Student: What surface of the bacterial mismatch repair protein MutS does this 65-residue minibinder cover?
Target: MNDRDFEPANPPEEEESLSEPIELPLEDVLDLHAFSPKEVRDLVEDYLQQAYEAGFTQVRIIHGKGKGVQRAMVHAVLAKSPYVRAVETAPVDWGGWGATVVYLKGRGEEK
Starting binder: NLLKKLRRHLLIALNSLRTRIRRAIEEYLGRSIKKLYEYIERLFEMFIARARRIIKEFLEEAAAQ

The predicted pose of the binder on its target:
Amino acid sequence: MNDRDFEPANPPEEEESLSEPIELPLEDVLDLHAFSPKEVRDLVEDYLQQAYEAGFTQVRIIHGKGKGVQRAMVHAVLAKSPYVRAVETAPVDWGGWGATVVYLKGRGEEK
Amino acid sequence: NLLKKLRRHLLIALNSLRTRIRRAIEEYLGRSIKKLYEYIERLFEMFIARARRIIKEFLEEAAAQ
């Protein structure tokens, strides 16, 4: 009985929950590769607000390595954001220069 | 404007779906493809539920104008 990632030992309550779909929760990663560069600034601002309100303390934004244009746009938004505590380049395993780690303020720490 | 905001909120919800699918594929390498398919189907249901609420909220905002 080693396959418990998707089928817990007491399934009845989860089976009842599966009969009524729940909303997809916000994720702690925003991957900009599929989105229009023209929308990047506003998209990142809206995402940060949603992440802050959802209680995330850390998120990652994937912008790519290219010429650094998207990275620069993302960093400009992060520098002005009221939700951001700190910003770091992602570790190599998490995307390196193609991604940025963002530490968010807590909802009681904004002051 | 309101339509651009609706589009952005739907795009952020789509990003959540993409992220979960990518993670599921990475996690399920070497496991039953049937279980992976079932999990992905649940994720689409969850995305639809969130999208319905997002659309509802913006339709209510538009009607208040």

Tutor: It covers an acidic stretch of the target around Leu24 and Glu27, and a neighboring helix bearing Leu43 and Asp46. All structures and binding effects here are computed, not measured in a laboratory. Each design mutates the best binder so far, the incumbent.

Student: Rank leucine 17 to arginine plus arginine 53 to tyrosine against the starting binder.

Tutor: The starting binder is predicted to bind more strongly. Its Leu17, in the first helix, rests on target Leu24, while Arg53, in the second, pairs with target Glu23. The variant cannot be placed reliably, so losing either pairing could be responsible.

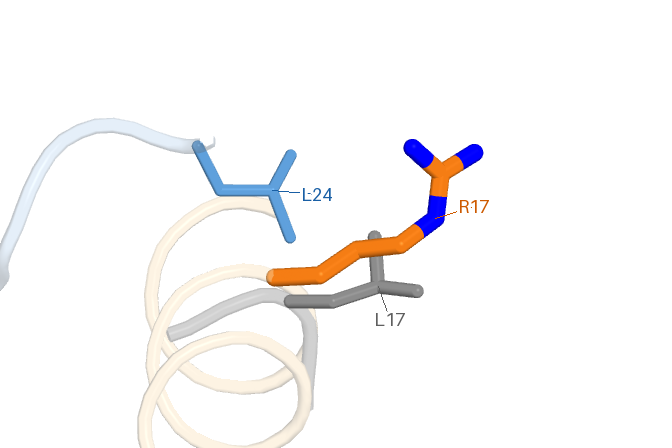
Leucine 17 to arginine near target Leu24, with the old side chain gray, the new one orange and target residues blue. Dashes in these pictures mark polar contacts in a single prediction; the description keeps to bonds found in a majority of the models.

Student: Should isoleucine 12 to methionine with arginine 50 to tyrosine be avoided?

Tutor: Yes, predicted binding drops. Binder Ile12 nestles among target Leu43, Asp46, Tyr47 and Gln50, and binder Arg50 forms a salt bridge with target Glu23. Methionine is more flexible and tyrosine uncharged, but no dependable pose shows which matters.

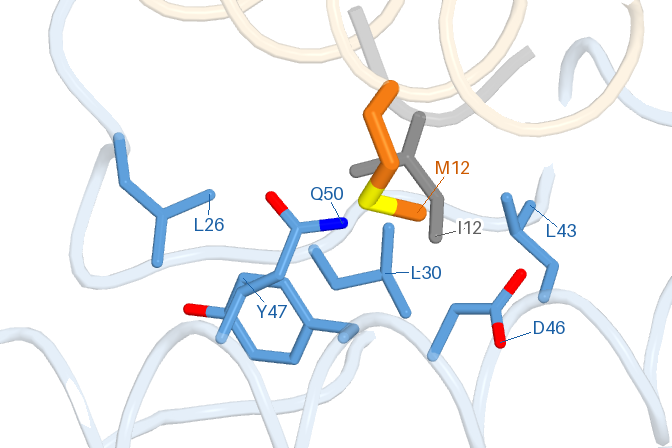
Isoleucine 12 to methionine near target Leu43, Asp46, Tyr47 and Gln50.

Student: How does predicted affinity change with serine 16 to aspartate and leucine 17 to arginine?

Tutor: It falls. Both original residues touch target Leu24, and Ser16 also hydrogen-bonds to the target's Glu27 backbone. The new pose is uncertain. Arg17 has now appeared in two weaker designs, hinting that charge suits this greasy spot poorly.

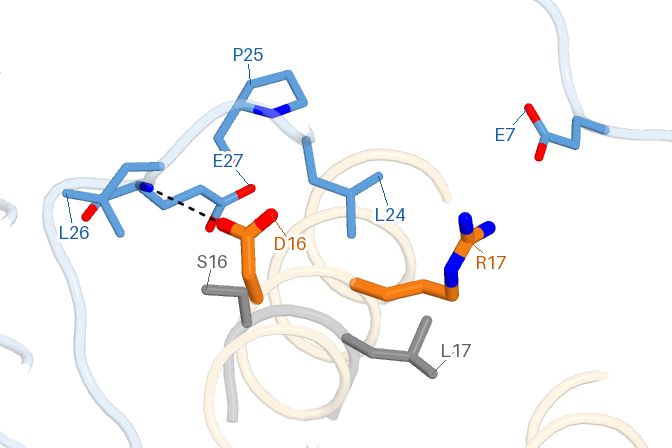
Serine 16 to aspartate and leucine 17 to arginine near target Leu24 and Glu27.

Student: Do asparagine 1 to serine, arginine 7 to histidine and isoleucine 33 to proline strengthen or weaken binding?

Tutor: They are predicted to strengthen it, and this becomes the incumbent. Binder positions 1 and 33 make no lasting contact, and His7 only grazes target Glu39, formerly Arg7's salt-bridge partner. The binder shifts: Leu11 reaches target Leu43 and Arg18 bonds to target Asp31's backbone, while Leu17 and Met46 lose contacts with target Leu24. The gain may come from this reseating.

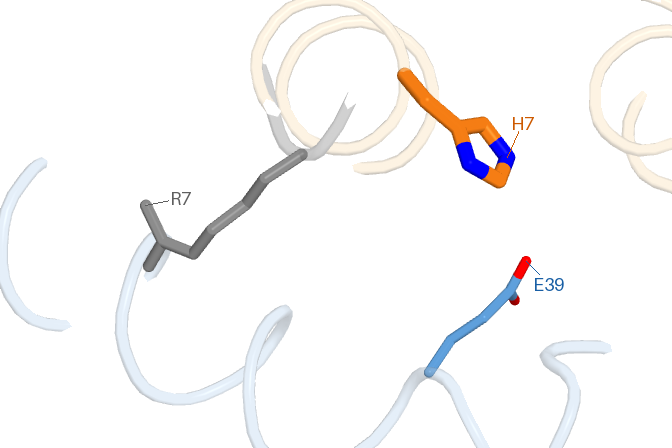
Arginine 7 to histidine near target Glu39, with the old binder overlaid on the new pose.

Student: Rank arginine 8 to histidine, histidine 9 to asparagine and arginine 22 to histidine, together, against the incumbent.

Tutor: The incumbent is far stronger in the prediction. Its Arg8 and Arg22 form salt bridges with target Asp46 and Asp31, and His9 hydrogen-bonds to target Gln50. Shedding two positive charges against an acidic surface may hurt, though the variant has no trustworthy pose.

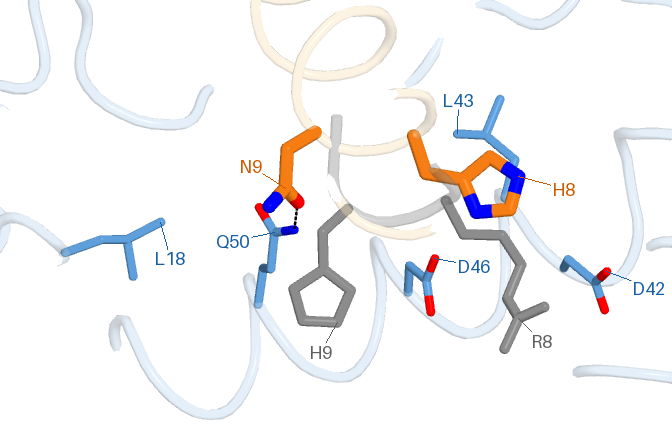
Arginine 8 to histidine and histidine 9 to asparagine near target Asp42, Leu43, Asp46 and Gln50.

Student: Should arginine 8 to valine with histidine 9 to glutamine be avoided?

Tutor: Not necessarily; the pair is predicted to be neutral, so the incumbent stays. Val8 loses the salt bridge but still lies against target Asp42, Leu43 and Asp46. Gln9 keeps the hydrogen bond to target Gln50 and adds one to Asp46, perhaps compensating. Charge at binder position 8 therefore seems dispensable here.

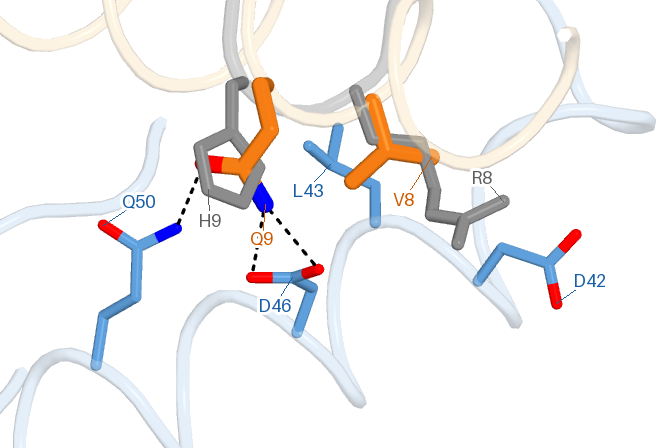
Arginine 8 to valine and histidine 9 to glutamine near target Asp42, Leu43, Asp46 and Gln50.

Student: Describe the effect of leucine 2 to glutamate with leucine 6 to methionine.

Tutor: Predicted affinity holds steady, and neither is kept. These positions, early in the first helix, have no persistent target contact before or after, which probably explains the tolerance.

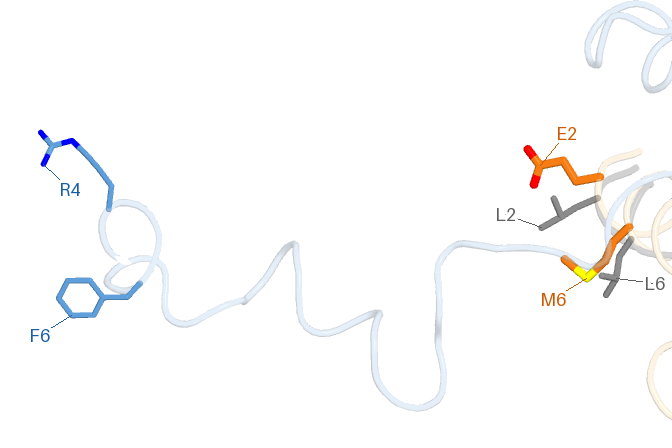
Leucine 2 to glutamate and leucine 6 to methionine near target Arg4 and Phe6.

Student: Would histidine 7 to phenylalanine with leucine 11 to tyrosine strengthen or weaken binding?

Tutor: The pair is predicted to weaken it. Phe7 gives up the faint contact with target Glu39. Tyr11 touches target Phe35 and Leu43 just as leucine does, so its larger, more polar ring finds no new partner. Binder Arg18 also loses a bond to the target's His33 backbone.

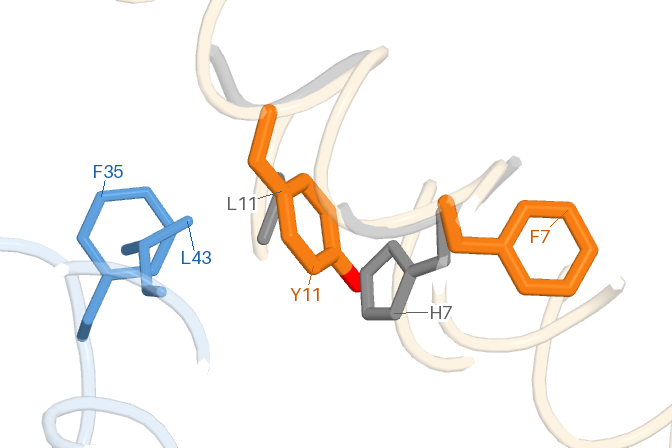
Leucine 11 to tyrosine and histidine 7 to phenylalanine with target Phe35 and Leu43, the old binder overlaid on the new pose.

Student: Rank histidine 7 to arginine, arginine 20 to asparagine and proline 33 to isoleucine, combined, against the incumbent.

Tutor: The incumbent is predicted to be stronger. Arg7 regains its salt bridge with target Glu39, Asn20 reduces one with target Glu27 to a hydrogen bond, and Ile33 stays out of contact. Binder Arg18 loses its backbone bonds to target Asp31 and His33. Restoring a salt bridge evidently guarantees nothing.

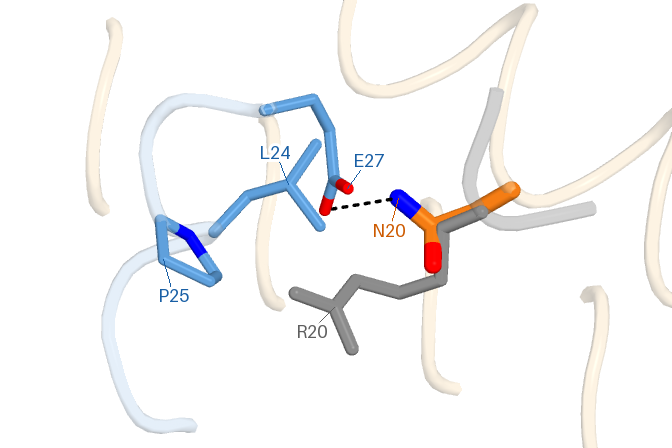
Arginine 20 to asparagine near target Leu24, Pro25 and Glu27.

Student: Should leucine 29 to glycine with methionine 46 to glutamine be avoided?

Tutor: No, predicted binding rises greatly, making this the incumbent. Unlike the disengaged Met46, Gln46 in the second helix lies against target Ile22 and Leu24, and its backbone bonds to Leu24's. The pose shifts, returning binder Leu17 to target Leu24, though binder Arg18 and Arg22 lose bonds to target Asp31. Gly29 has no target contact, but might let the binder's loop turn more easily. Either mutation could drive the gain.

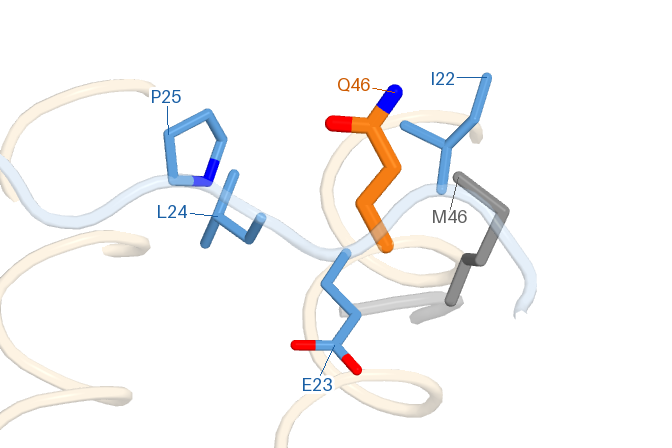
Methionine 46 to glutamine near target Ile22, Glu23 and Leu24, with the old binder overlaid on the new pose.

Student: What happens to predicted affinity with arginine 42 to lysine and alanine 49 to valine?

Tutor: It falls sharply. Binder position 42 makes no steady contact either way. Ala49 fits against target Pro21 and Glu23, whereas Val49 loses both and the binder sits differently. A branched side chain may be too bulky there.

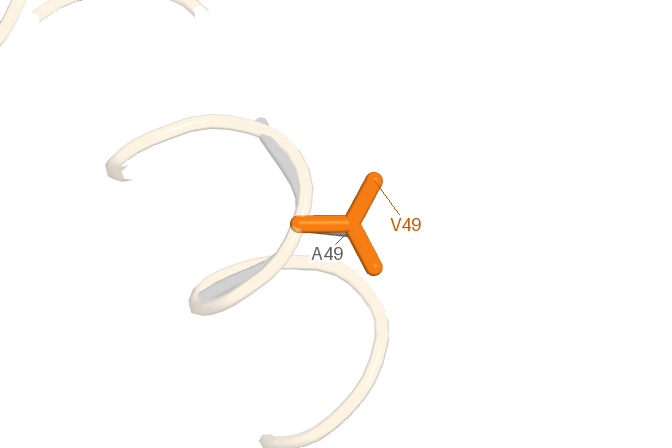
Alanine 49 to valine, with the old binder overlaid on the new pose and no target residue close enough to draw.

Student: Is serine 16 to aspartate with glutamine 46 to glycine likely to strengthen or weaken binding?

Tutor: It is predicted to weaken it. Asp16 keeps serine's bond to the target's Glu27 backbone, but trades contacts with Leu24 and Pro25 for packing on Leu26 and Glu27. Gly46 retains the backbone bond to target Leu24 but has no side chain to cover it or Ile22. Glycine may also loosen the helix.

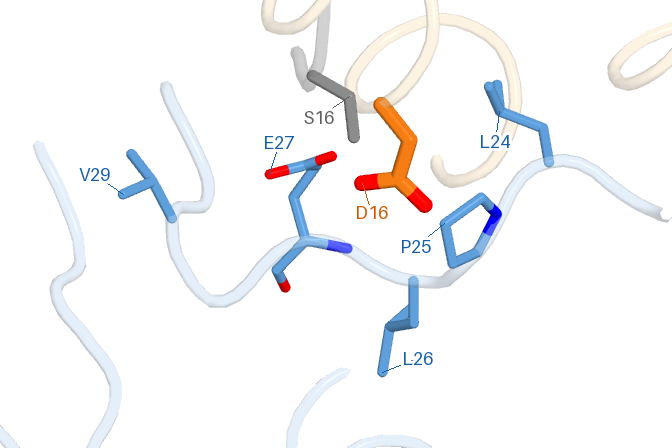
Serine 16 to aspartate near target Leu24, Pro25, Leu26 and Glu27.

Student: Rank leucine 17 to isoleucine plus phenylalanine 47 to methionine against the incumbent.

Tutor: The incumbent comes out ahead in the prediction. Ile17 still touches target Leu24, and Met47 engages it more than Phe47 does. These contacts don't explain the loss; side-chain shape or the binder's internal packing might.

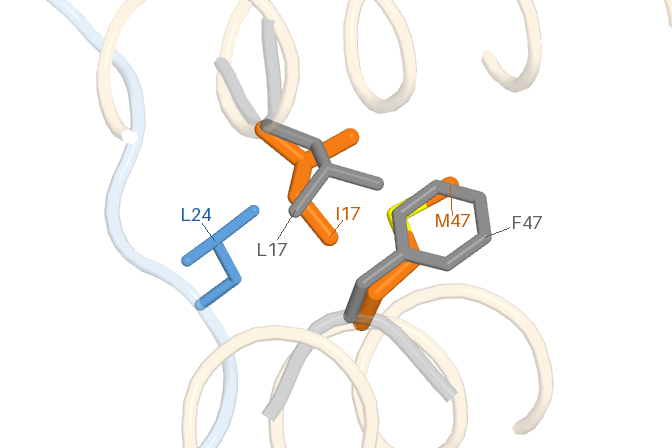
Leucine 17 to isoleucine and phenylalanine 47 to methionine near target Leu24.

Student: Should asparagine 15 to methionine with leucine 43 to glutamine be avoided?

Tutor: Yes, modelled binding declines. Binder Asn15 hydrogen-bonds to the backbone of target Val29 and Asp31. Met15 touches target Leu30, Phe35 and Leu43 but cannot replace those bonds, a plausible cost. Binder position 43 only brushes target Leu24 either way, while binder Ser16 and Leu17 slip off it.

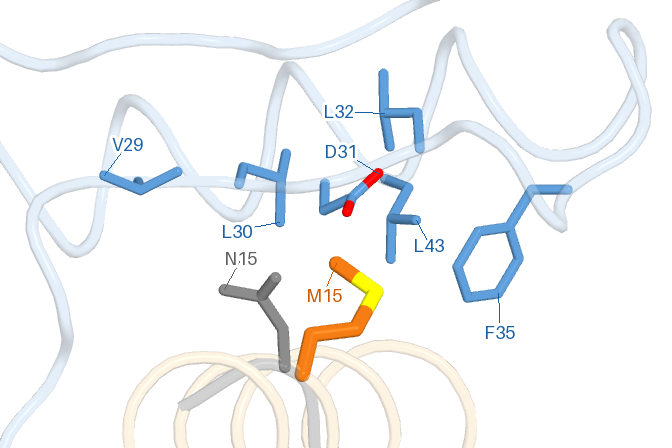
Asparagine 15 to methionine near target Val29, Leu30, Asp31, Phe35 and Leu43.

Student: Describe the effect of serine 16 to aspartate with arginine 20 to alanine.

Tutor: Predicted affinity rises, and this becomes the incumbent. Asp16 again lies against target Leu26 and Glu27, keeping the backbone bond. Ala20 gives up arginine's salt bridge with target Glu27 and contact with Pro25, while binder Gln46 gains target Glu23. Charge alone would suggest a loss, so a better fit may outweigh it. Since Asp16 also appears in weaker designs, its companions seem to matter.

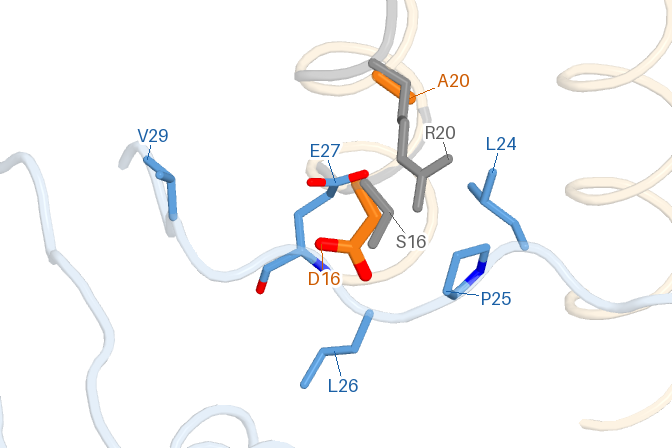
Serine 16 to aspartate and arginine 20 to alanine near target Pro25, Leu26 and Glu27.

Student: Do arginine 8 to lysine, alanine 20 to lysine and arginine 23 to histidine strengthen or weaken binding?

Tutor: They are predicted to weaken it greatly. The incumbent's Arg8 pairs with target Asp46, Ala20 skims target Glu27, and Arg23 bridges target Glu27 and Asp28, despite the like charge of target Arg60 nearby. No reliable pose emerges. Since Val8 is tolerated in an earlier design, suspicion leans toward the other two mutations.

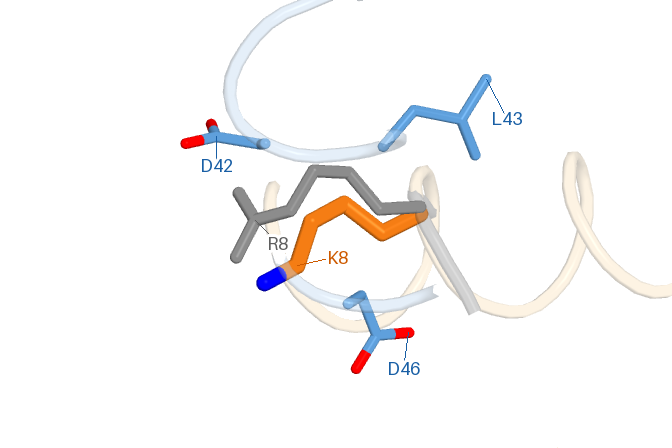
Arginine 8 to lysine near target Asp42, Leu43 and Asp46.

Student: Rank leucine 2 to proline plus arginine 18 to methionine against the incumbent.

Tutor: They look equivalent in the prediction, so the incumbent stays. Binder position 2 remains out of contact. Met18 loses arginine's salt bridge and backbone bond with target Asp31, suggesting that these add little net benefit.

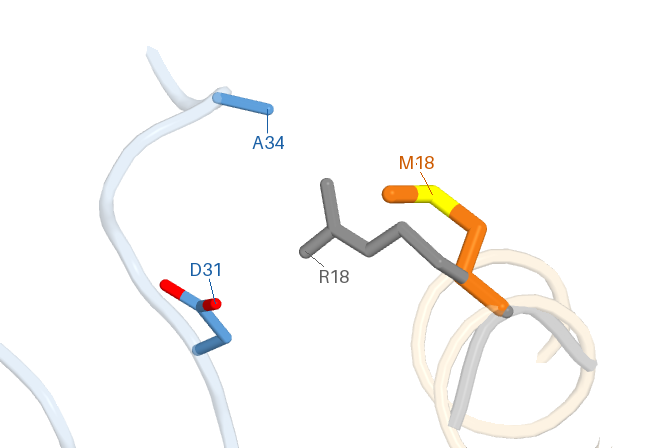
Arginine 18 to methionine near target Asp31 and Ala34.

Student: Should alanine 49 to glycine with arginine 50 to glutamate be avoided?

Tutor: Yes, predicted binding drops steeply. Both binder positions lose contact with target Glu23. Glu50 still touches target Leu24 but forfeits arginine's bond to its backbone, and brings negative charge to an acidic stretch. Binder Leu17, Gln46 and Arg53 lose contacts here too, so the whole patch seems to loosen.

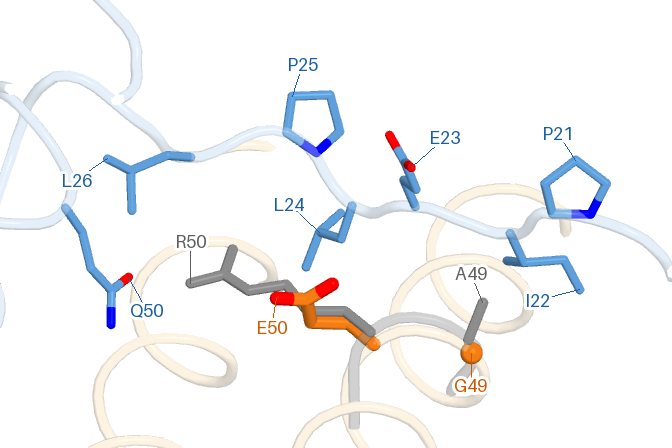
Arginine 50 to glutamate and alanine 49 to glycine near target Ile22, Glu23 and Leu24.

Student: Which design is best overall?

Tutor: The one carrying Ser1, His7, Asp16, Ala20, Gly29, Pro33 and Gln46. It has a confidently modelled interface and is predicted to bind far better than the starting binder.
Final binder: SLLKKLHRHLLIALNDLRTAIRRAIEEYGGRSPKKLYEYIERLFEQFIARARRIIKEFLEEAAAQ

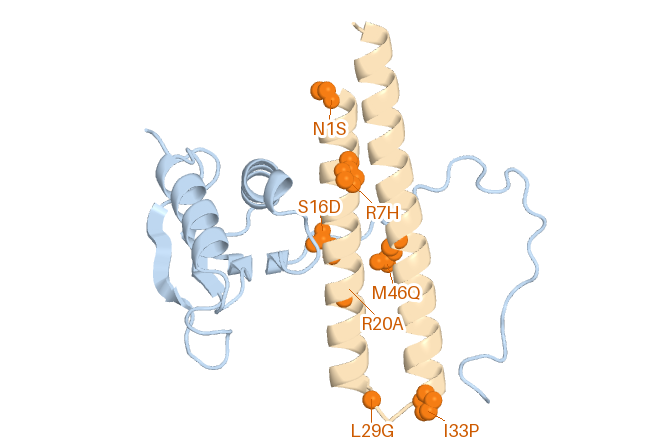
The final complex, with the target pale blue, the binder pale orange and side chains that differ from the start as orange spheres.

Student: What does this target want from a binder?

Tutor: The predictions favor hydrophobic packing combined with hydrogen bonds to the target's backbone, though grouped mutations leave individual credit uncertain. In the binder's first helix, they favor Leu11 and Ile12 against target Leu43, Leu17 on target Leu24, and polar Asn15 and Asp16 bonding to target backbone. Small Ala20 works alongside Asp16, with positive Arg23 facing target Glu27 and Asp28. In the second helix, they favor Gln46, Phe47, compact Ala49, Arg50 and Arg53 around target Ile22 to Leu24.

The salt bridges from binder positions 7, 8, 18 and 20 look negotiable. The predictions discourage designs with charge at binder position 17, methionine at 15, valine at 49, glycine at 46 or 49, or an acid at 50.